Biochemist: The target is the exodeoxyribonuclease 7 small subunit from Spiroplasma.

Target sequence: MEQKNKSFEEILDELKTVVSELENNQLPLDLAIANFEKGINLTKQAEQQLQDIKNKVTKIVQDNKISDFSVNE

Starting minibinder: MASKAEILSIAKSAFDATDSAIDSVEDTLSSIEDDDPDDDDDDIDELTDALTQLIDALRIFRNKARDLIEELQ

Backbone model:
């Protein structure tokens, strides 16, 4: 149950699929609604991941400037 | 039977959420670039590229939400 943390790449891929389906303008209305709801969810998930992305960049920058074992000092 | 009002509500929610998310992703990109001018790390480049792709997808999704709003009004 804790596996709802999709990777950012997965979220991006799913959002691109939703957008591609909506761009066709051939979807029945019910499917278009489902795609909008899915897109809203993916958008929120992507937004939640922004802090994790910032943290990842901060760590990469810190590792480039300081020793790998600074946490064990 | 026409859930036109419900569909319009969903489209407006998608537009608003996506518009907010675009601003958040742009702020995150700007923060990354401001904090690391020495960004010769391939991992950071991959993250910024992914964020740019997310913005592009979100802009298209927002446009589709706007189109639906205009069609139903």
């Amino acid at each position: 149950m804790e596996q709802k943390n999709k990777s950012f790449e997965e979220i991006l891929d799913e959002l691109k699929t939703v957008v591609s389906e909506l761009e066709n303008n051939q979807l029945p209305l019910d499917l278009a609604i489902a795609n909008f709801e899915k897109g809203i969810n993916l958008t929120k998930q992507a937004e939640q991941q922004l802090q994790d992305i910032k943290n990842k960049v901060t760590k990469i920058v810190q590792d480039n400037k300081i020793s790998d074992f600074s946490v064990n000092e | 039977m026409a859930s036109k009002a419900e569909i319009l509500s969903i489209a407006k929610s998608a537009f608003d959420a996506t518009d907010s998310a675009i601003d958040s992703v742009e702020d995150t990109l700007s923060s990354i670039e401001d904090d690391d001018p020495d960004d010769d790390d391939d991992d950071i480049d991959e993250l910024t590229d992914a964020l740019t792709q997310l913005i592009d997808a979100l802009r298209i999704f927002r446009n589709k939400a706007r189109d639906l709003i205009e069609e139903l009004q």

Structural biologist: All structures and binding effects here are model predictions, and experiments might show something different.

Biochemist: What does D41→E do for the binder?

Structural biologist: Predicted binding is essentially unchanged. This loop residue only trades a glancing contact with the target's I60 for one with N64, so the starting sequence remains the working design.

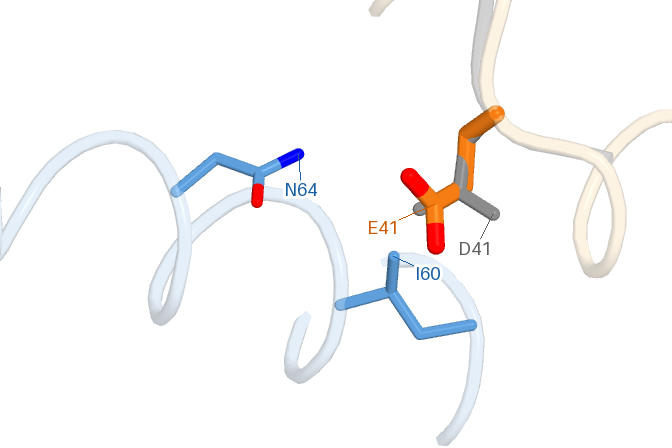
D41→E near target I60 and N64, with the old side chain gray, the new one orange and target residues blue. In every panel, a dashed line is a polar contact in that particular model; the text counts only contacts that most of the models share.

Biochemist: And T28→N + I44→L + L68→S?

Structural biologist: This version is less likely to bind, by the model, and is dropped. Binder N28 adds contact with target L50, and S68 still meets target F36. But position 44, in the binder's second helix, lets go of target V57 and I60, and hydrogen bonds to target E47 and K16 disappear. Those losses may outweigh the gains.

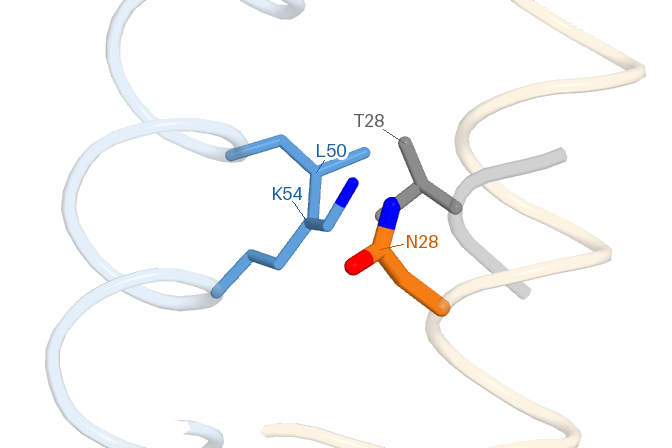
T28→N with target L50 and K54.

Biochemist: What about L51→M + Q53→W + L54→F?

Structural biologist: The combination is predicted to diminish binding sharply, so it is discarded. Binder M51 leaves target F8 and I53 for L50, W53 loses the glutamine's hydrogen bond to target K16, and F54 reaches new partners while losing target F8. Binder A57 and L58 also come away from target L15, suggesting that the added bulk disturbs how the second helix sits.

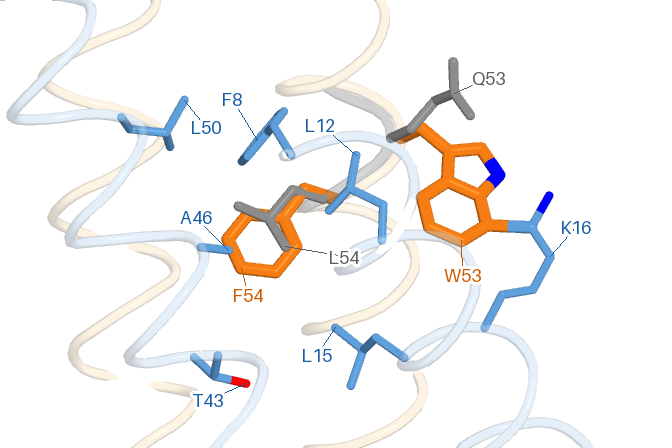
L54→F and Q53→W with target F8, L12, L15, K16, T43, A46 and L50.

Biochemist: How does A11→L + A50→Q fare?

Structural biologist: It is predicted to boost binding and becomes the working design. In the first helix, A11 has no lasting contact, whereas leucine reaches the target's hydrophobic I33 and F36. In the second, Q50 keeps alanine's contact with target F8 and adds a hydrogen bond to E9. Either or both could be responsible.

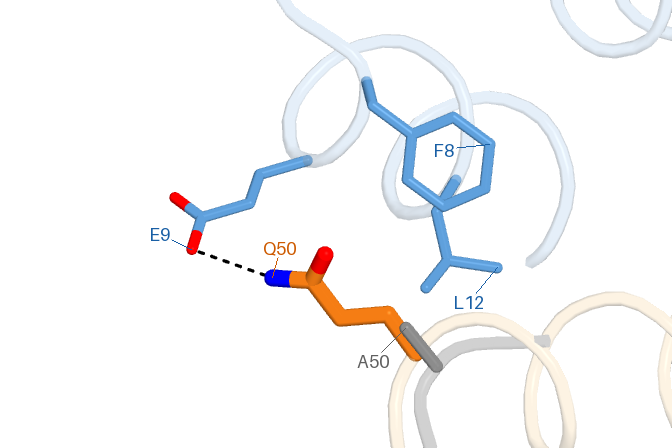
A50→Q with target F8, E9 and L12.

Biochemist: Next, S13→T + T28→A + F61→H?

Structural biologist: The model makes this one less likely to bind, and it is set aside. Binder T13 settles against target I40, and A28 adds target L50. However, H61 loses target V18 and L22 while picking up V19, and binder Q50 loses its hydrogen bond. A smaller, more polar ring may suit that hydrophobic patch poorly, though this trial cannot single it out.

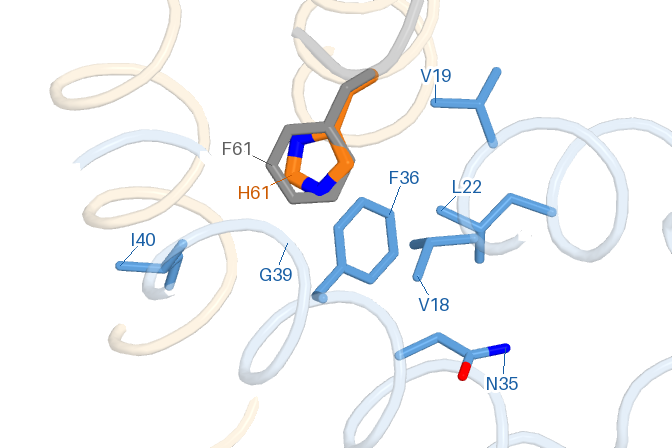
F61→H with target V18, V19, L22, N35, F36, G39 and I40.

Biochemist: What happens with D43→E?

Structural biologist: The binder is more likely to bind, by the model, so the working design takes this mutation. Aspartate, in the second helix, only grazes target I60, while glutamate, one methylene longer, rests against it. Binder I44 and L51 also gain contact with target V57 and F8, respectively, so the benefit may be spread along the helix.

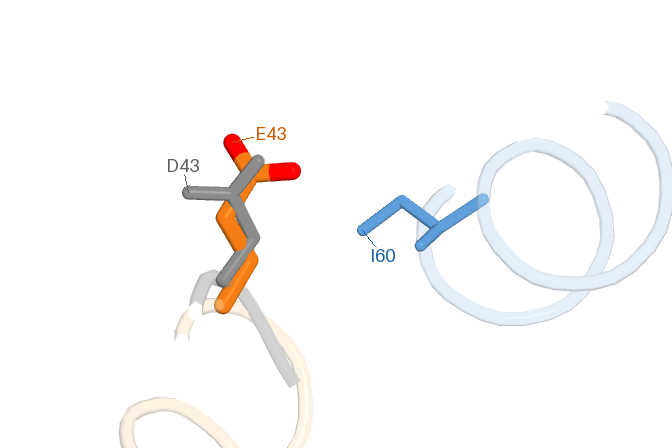
D43→E beside target I60.

Biochemist: And D35→E + L47→I + A57→L?

Structural biologist: Together they are predicted to boost binding, and all join the working design. Binder E35, in the first helix, keeps its hydrogen bond to target T58 and now lies against it too. In the second helix, I47 adds target V57 to its contact with K56, and L57 extends from target L15 to K16 and V19. Fuller burial of nonpolar surface is a plausible reason, with no single mutation to credit.

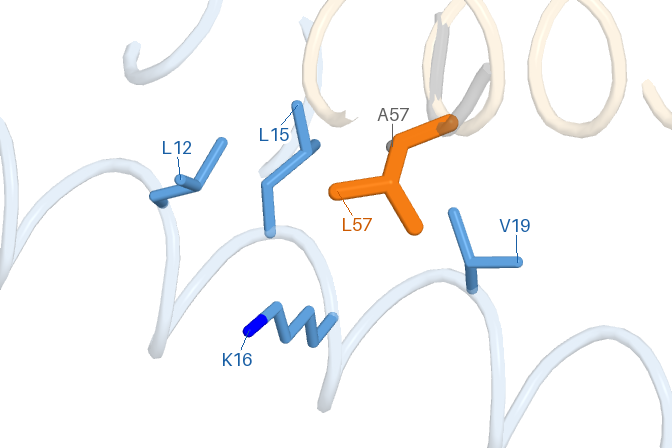
A57→L with target L12, L15, K16 and V19.

Biochemist: What comes of M1→F + E43→D + L68→Y?

Structural biologist: Predicted binding stays level, and the working design stands. Binder Y68 lies against target L29, A32 and F36, where leucine makes only light contact, and F1 merely brushes target D30. D43 gives up the hold on target I60 and a salt bridge that E43 now makes with K56. The effects could cancel, or each could be small.

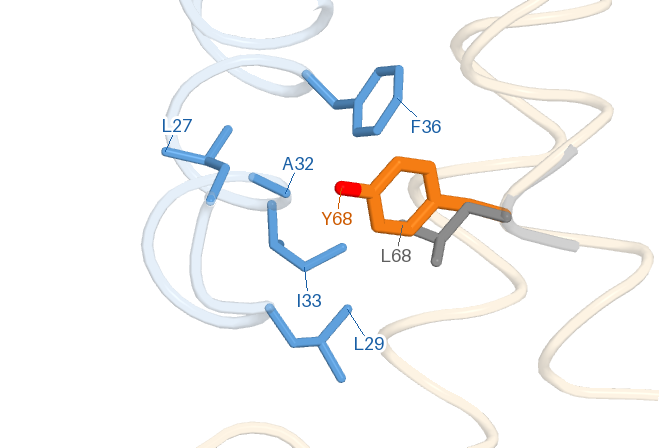
L68→Y with target L27, L29, A32, I33 and F36.

Biochemist: How about D39→N + L68→M?

Structural biologist: The pair is about equally likely to bind, by the model, and is not kept. Loop position 39 has no stable target contact either way. Binder M68 nestles against target A32 and F36, so closer packing here again comes without a net gain.

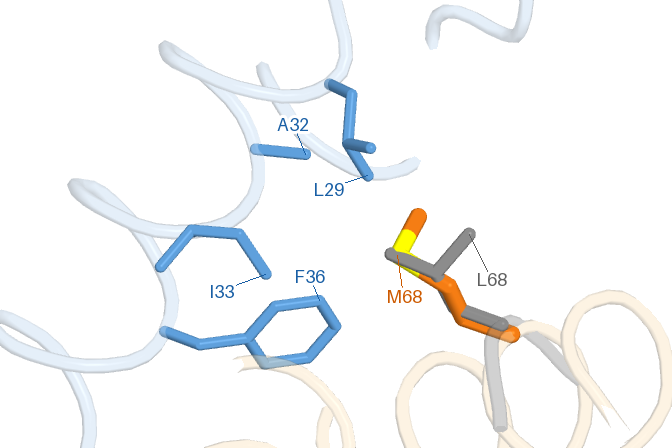
L68→M with target L29, A32, I33 and F36.

Biochemist: What does Q53→E do?

Structural biologist: It leaves predicted binding much the same and is passed over. Glutamate could in principle pair with the target's positively charged K16, but it only skims that residue and L12. The glutamine's hydrogen bond to K16 is lost and appears dispensable.

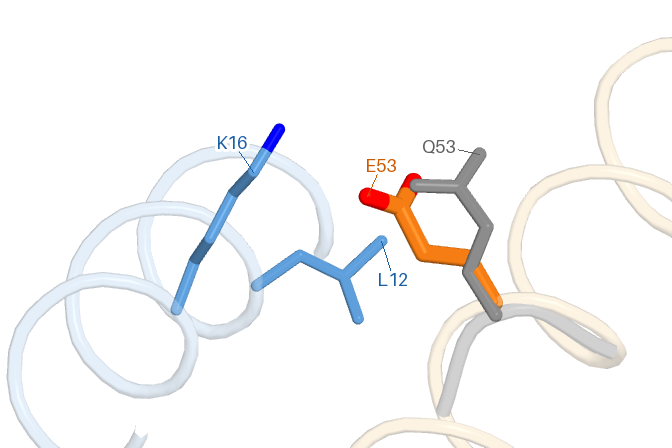
Q53→E with target L12 and K16.

Biochemist: And D36→A?

Structural biologist: The model sees no real change in binding, so D36 stays. Both side chains barely reach target V61 from the binder's loop, suggesting that the charge matters little there.

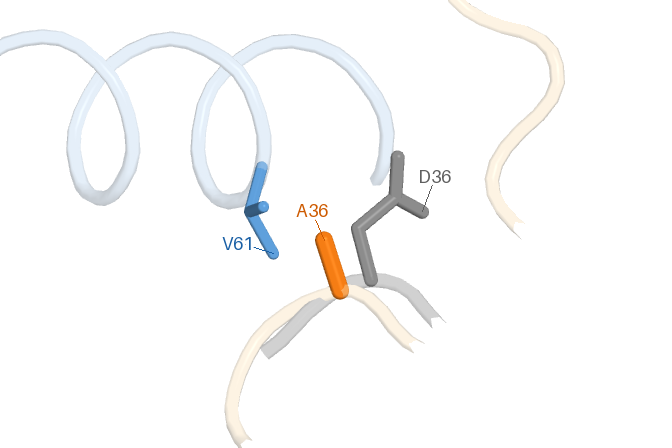
D36→A beside target V61.

Biochemist: What about A14→N + A65→L?

Structural biologist: Predicted binding holds steady, and neither is adopted. Binder N14 meets target I40 and L65 meets target F36, just as the alanines do. Binder F61 and L68 gain contacts, but I10 and L11 slip off target I33, so the larger side chains seem only to redistribute the packing.

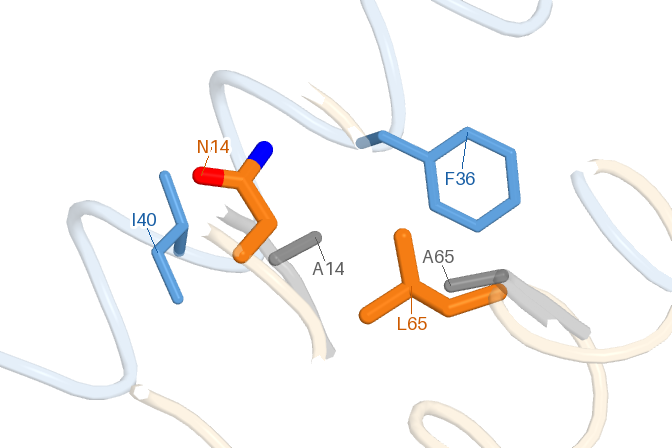
A14→N and A65→L with target F36 and I40.

Biochemist: How does A21→G + D39→E turn out?

Structural biologist: It is no more or less likely to bind, by the model, and the working design is unchanged. Without its methyl group, binder position 21 loosens from target E47, but nearby S24 closes in, perhaps compensating. E39 in the loop only brushes target N64.

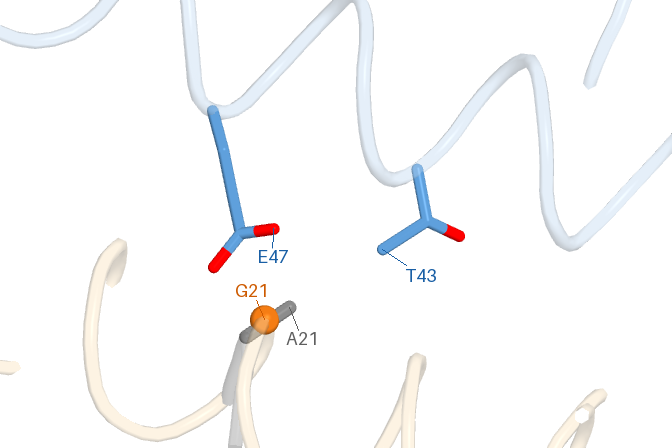
A21→G with target T43 and E47.

Biochemist: And L51→N?

Structural biologist: Binding is predicted to stay about the same, so leucine remains. Asparagine keeps target F8 but loses I53. A polar residue against hydrophobic partners would usually cost something, and the contacts don't explain this tolerance.

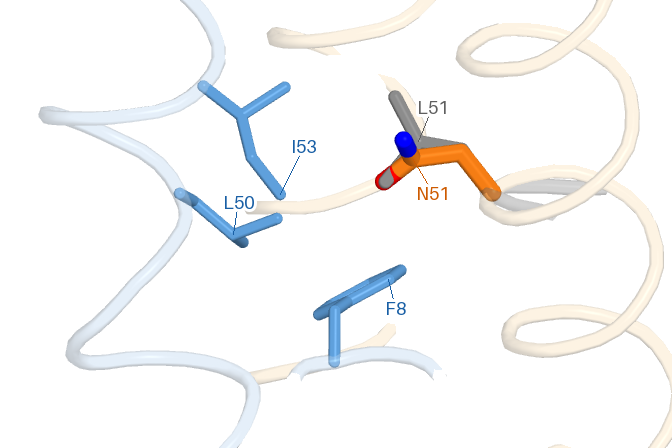
L51→N with target F8, L50 and I53.

Biochemist: What does E43→D do alone?

Structural biologist: It makes little difference to predicted binding, and E43 is retained. The shorter side chain loses the salt bridge to target K56 and most contact with I60. That tempers the earlier gain from glutamate, which may depend on the surrounding sequence or be less robust than it looked.

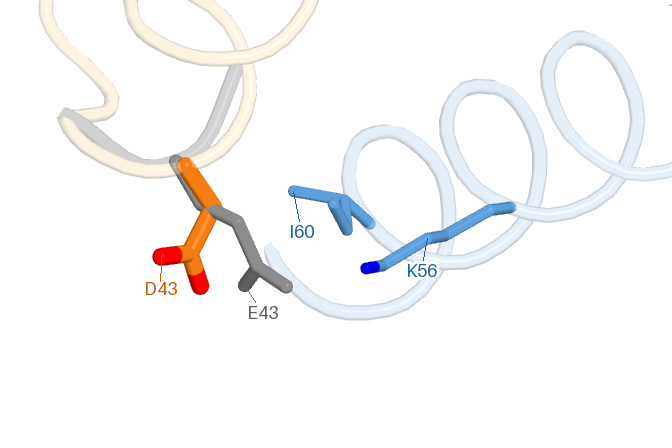
E43→D with target K56 and I60.

Biochemist: What about S31→K + F61→N?

Structural biologist: This pair is predicted to diminish binding and is left behind. Binder K31 leans on target K54, where serine hardly reaches, and binder E35 gains a salt bridge to that lysine. But N61 keeps only target F36, abandoning V18, L22 and G39. A small amide probably cannot fill the space the phenyl ring occupies.

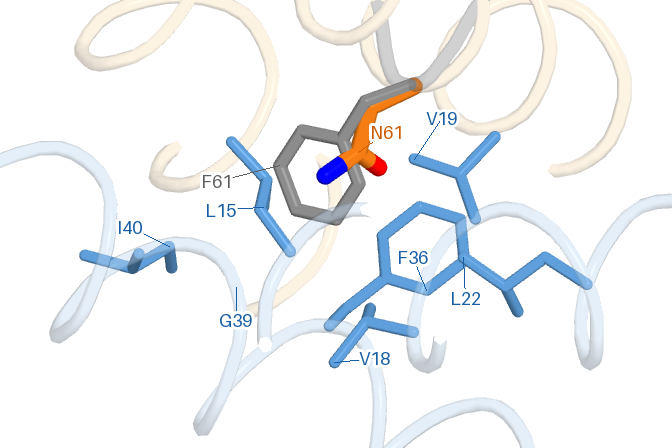
F61→N with target L15, V18, V19, L22, F36, G39 and I40.

Biochemist: And I44→K + F61→H?

Structural biologist: The result is less likely to bind, by the model, and is not carried forward. Binder K44 keeps target V57 but loses I60, while H61 loses target V18. Every replacement of F61 loses that contact and comes with poorer predicted binding, though always alongside other mutations.

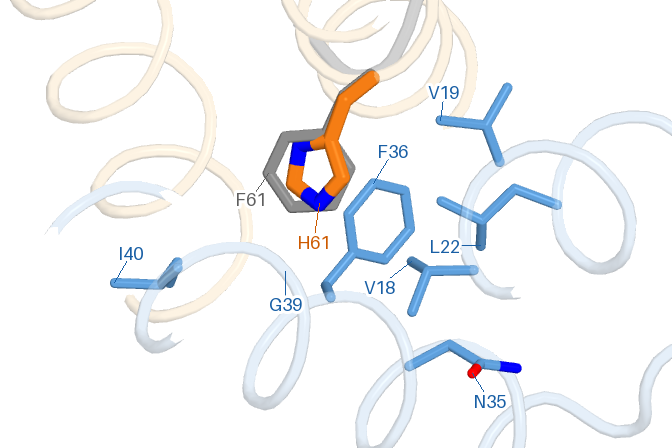
F61→H with target V18, V19, L22, N35, F36, G39 and I40.

Biochemist: Which design comes out best overall?

Structural biologist: The working design, carrying A11→L + D35→E + D43→E + L47→I + A50→Q + A57→L. It is far more likely to bind than the start, by the model, and its interface is predicted with confidence.

Final minibinder: MASKAEILSILKSAFDATDSAIDSVEDTLSSIEDEDPDDDDDEIDEITDQLTQLIDLLRIFRNKARDLIEELQ

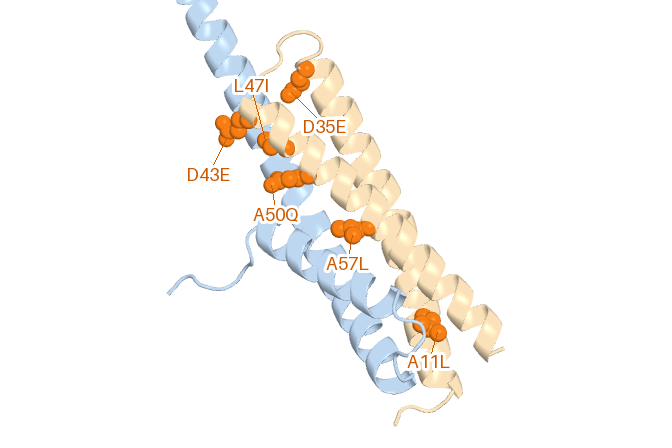
The final complex, with the target pale blue, the binder pale orange and side chains that differ from the start as orange spheres.

Biochemist: So what does this target want from a binder?

Structural biologist: The predictions favor two helices laying nonpolar side chains along its hydrophobic face. Binder F61 covers target V18, L22, F36 and G39, while L54, L57 and L58 cover the stretch around target L12 and L15. Binder I44 and I47 meet target V57, and L11 reaches target I33 and F36.

Long polar side chains appear to suit the margins: binder Q50 at target E9, E35 at target T58 and, less certainly, E43 at target K56. Substitutions tried in the loop and at binder positions 14, 21, 51, 53, 65 and 68 can be tolerated but bring no predicted gain.

The predictions argue against polar replacements for F61, swapping I44 for leucine or lysine, and large aromatics together at binder positions 53 and 54, although each of those warnings rests on combined mutations.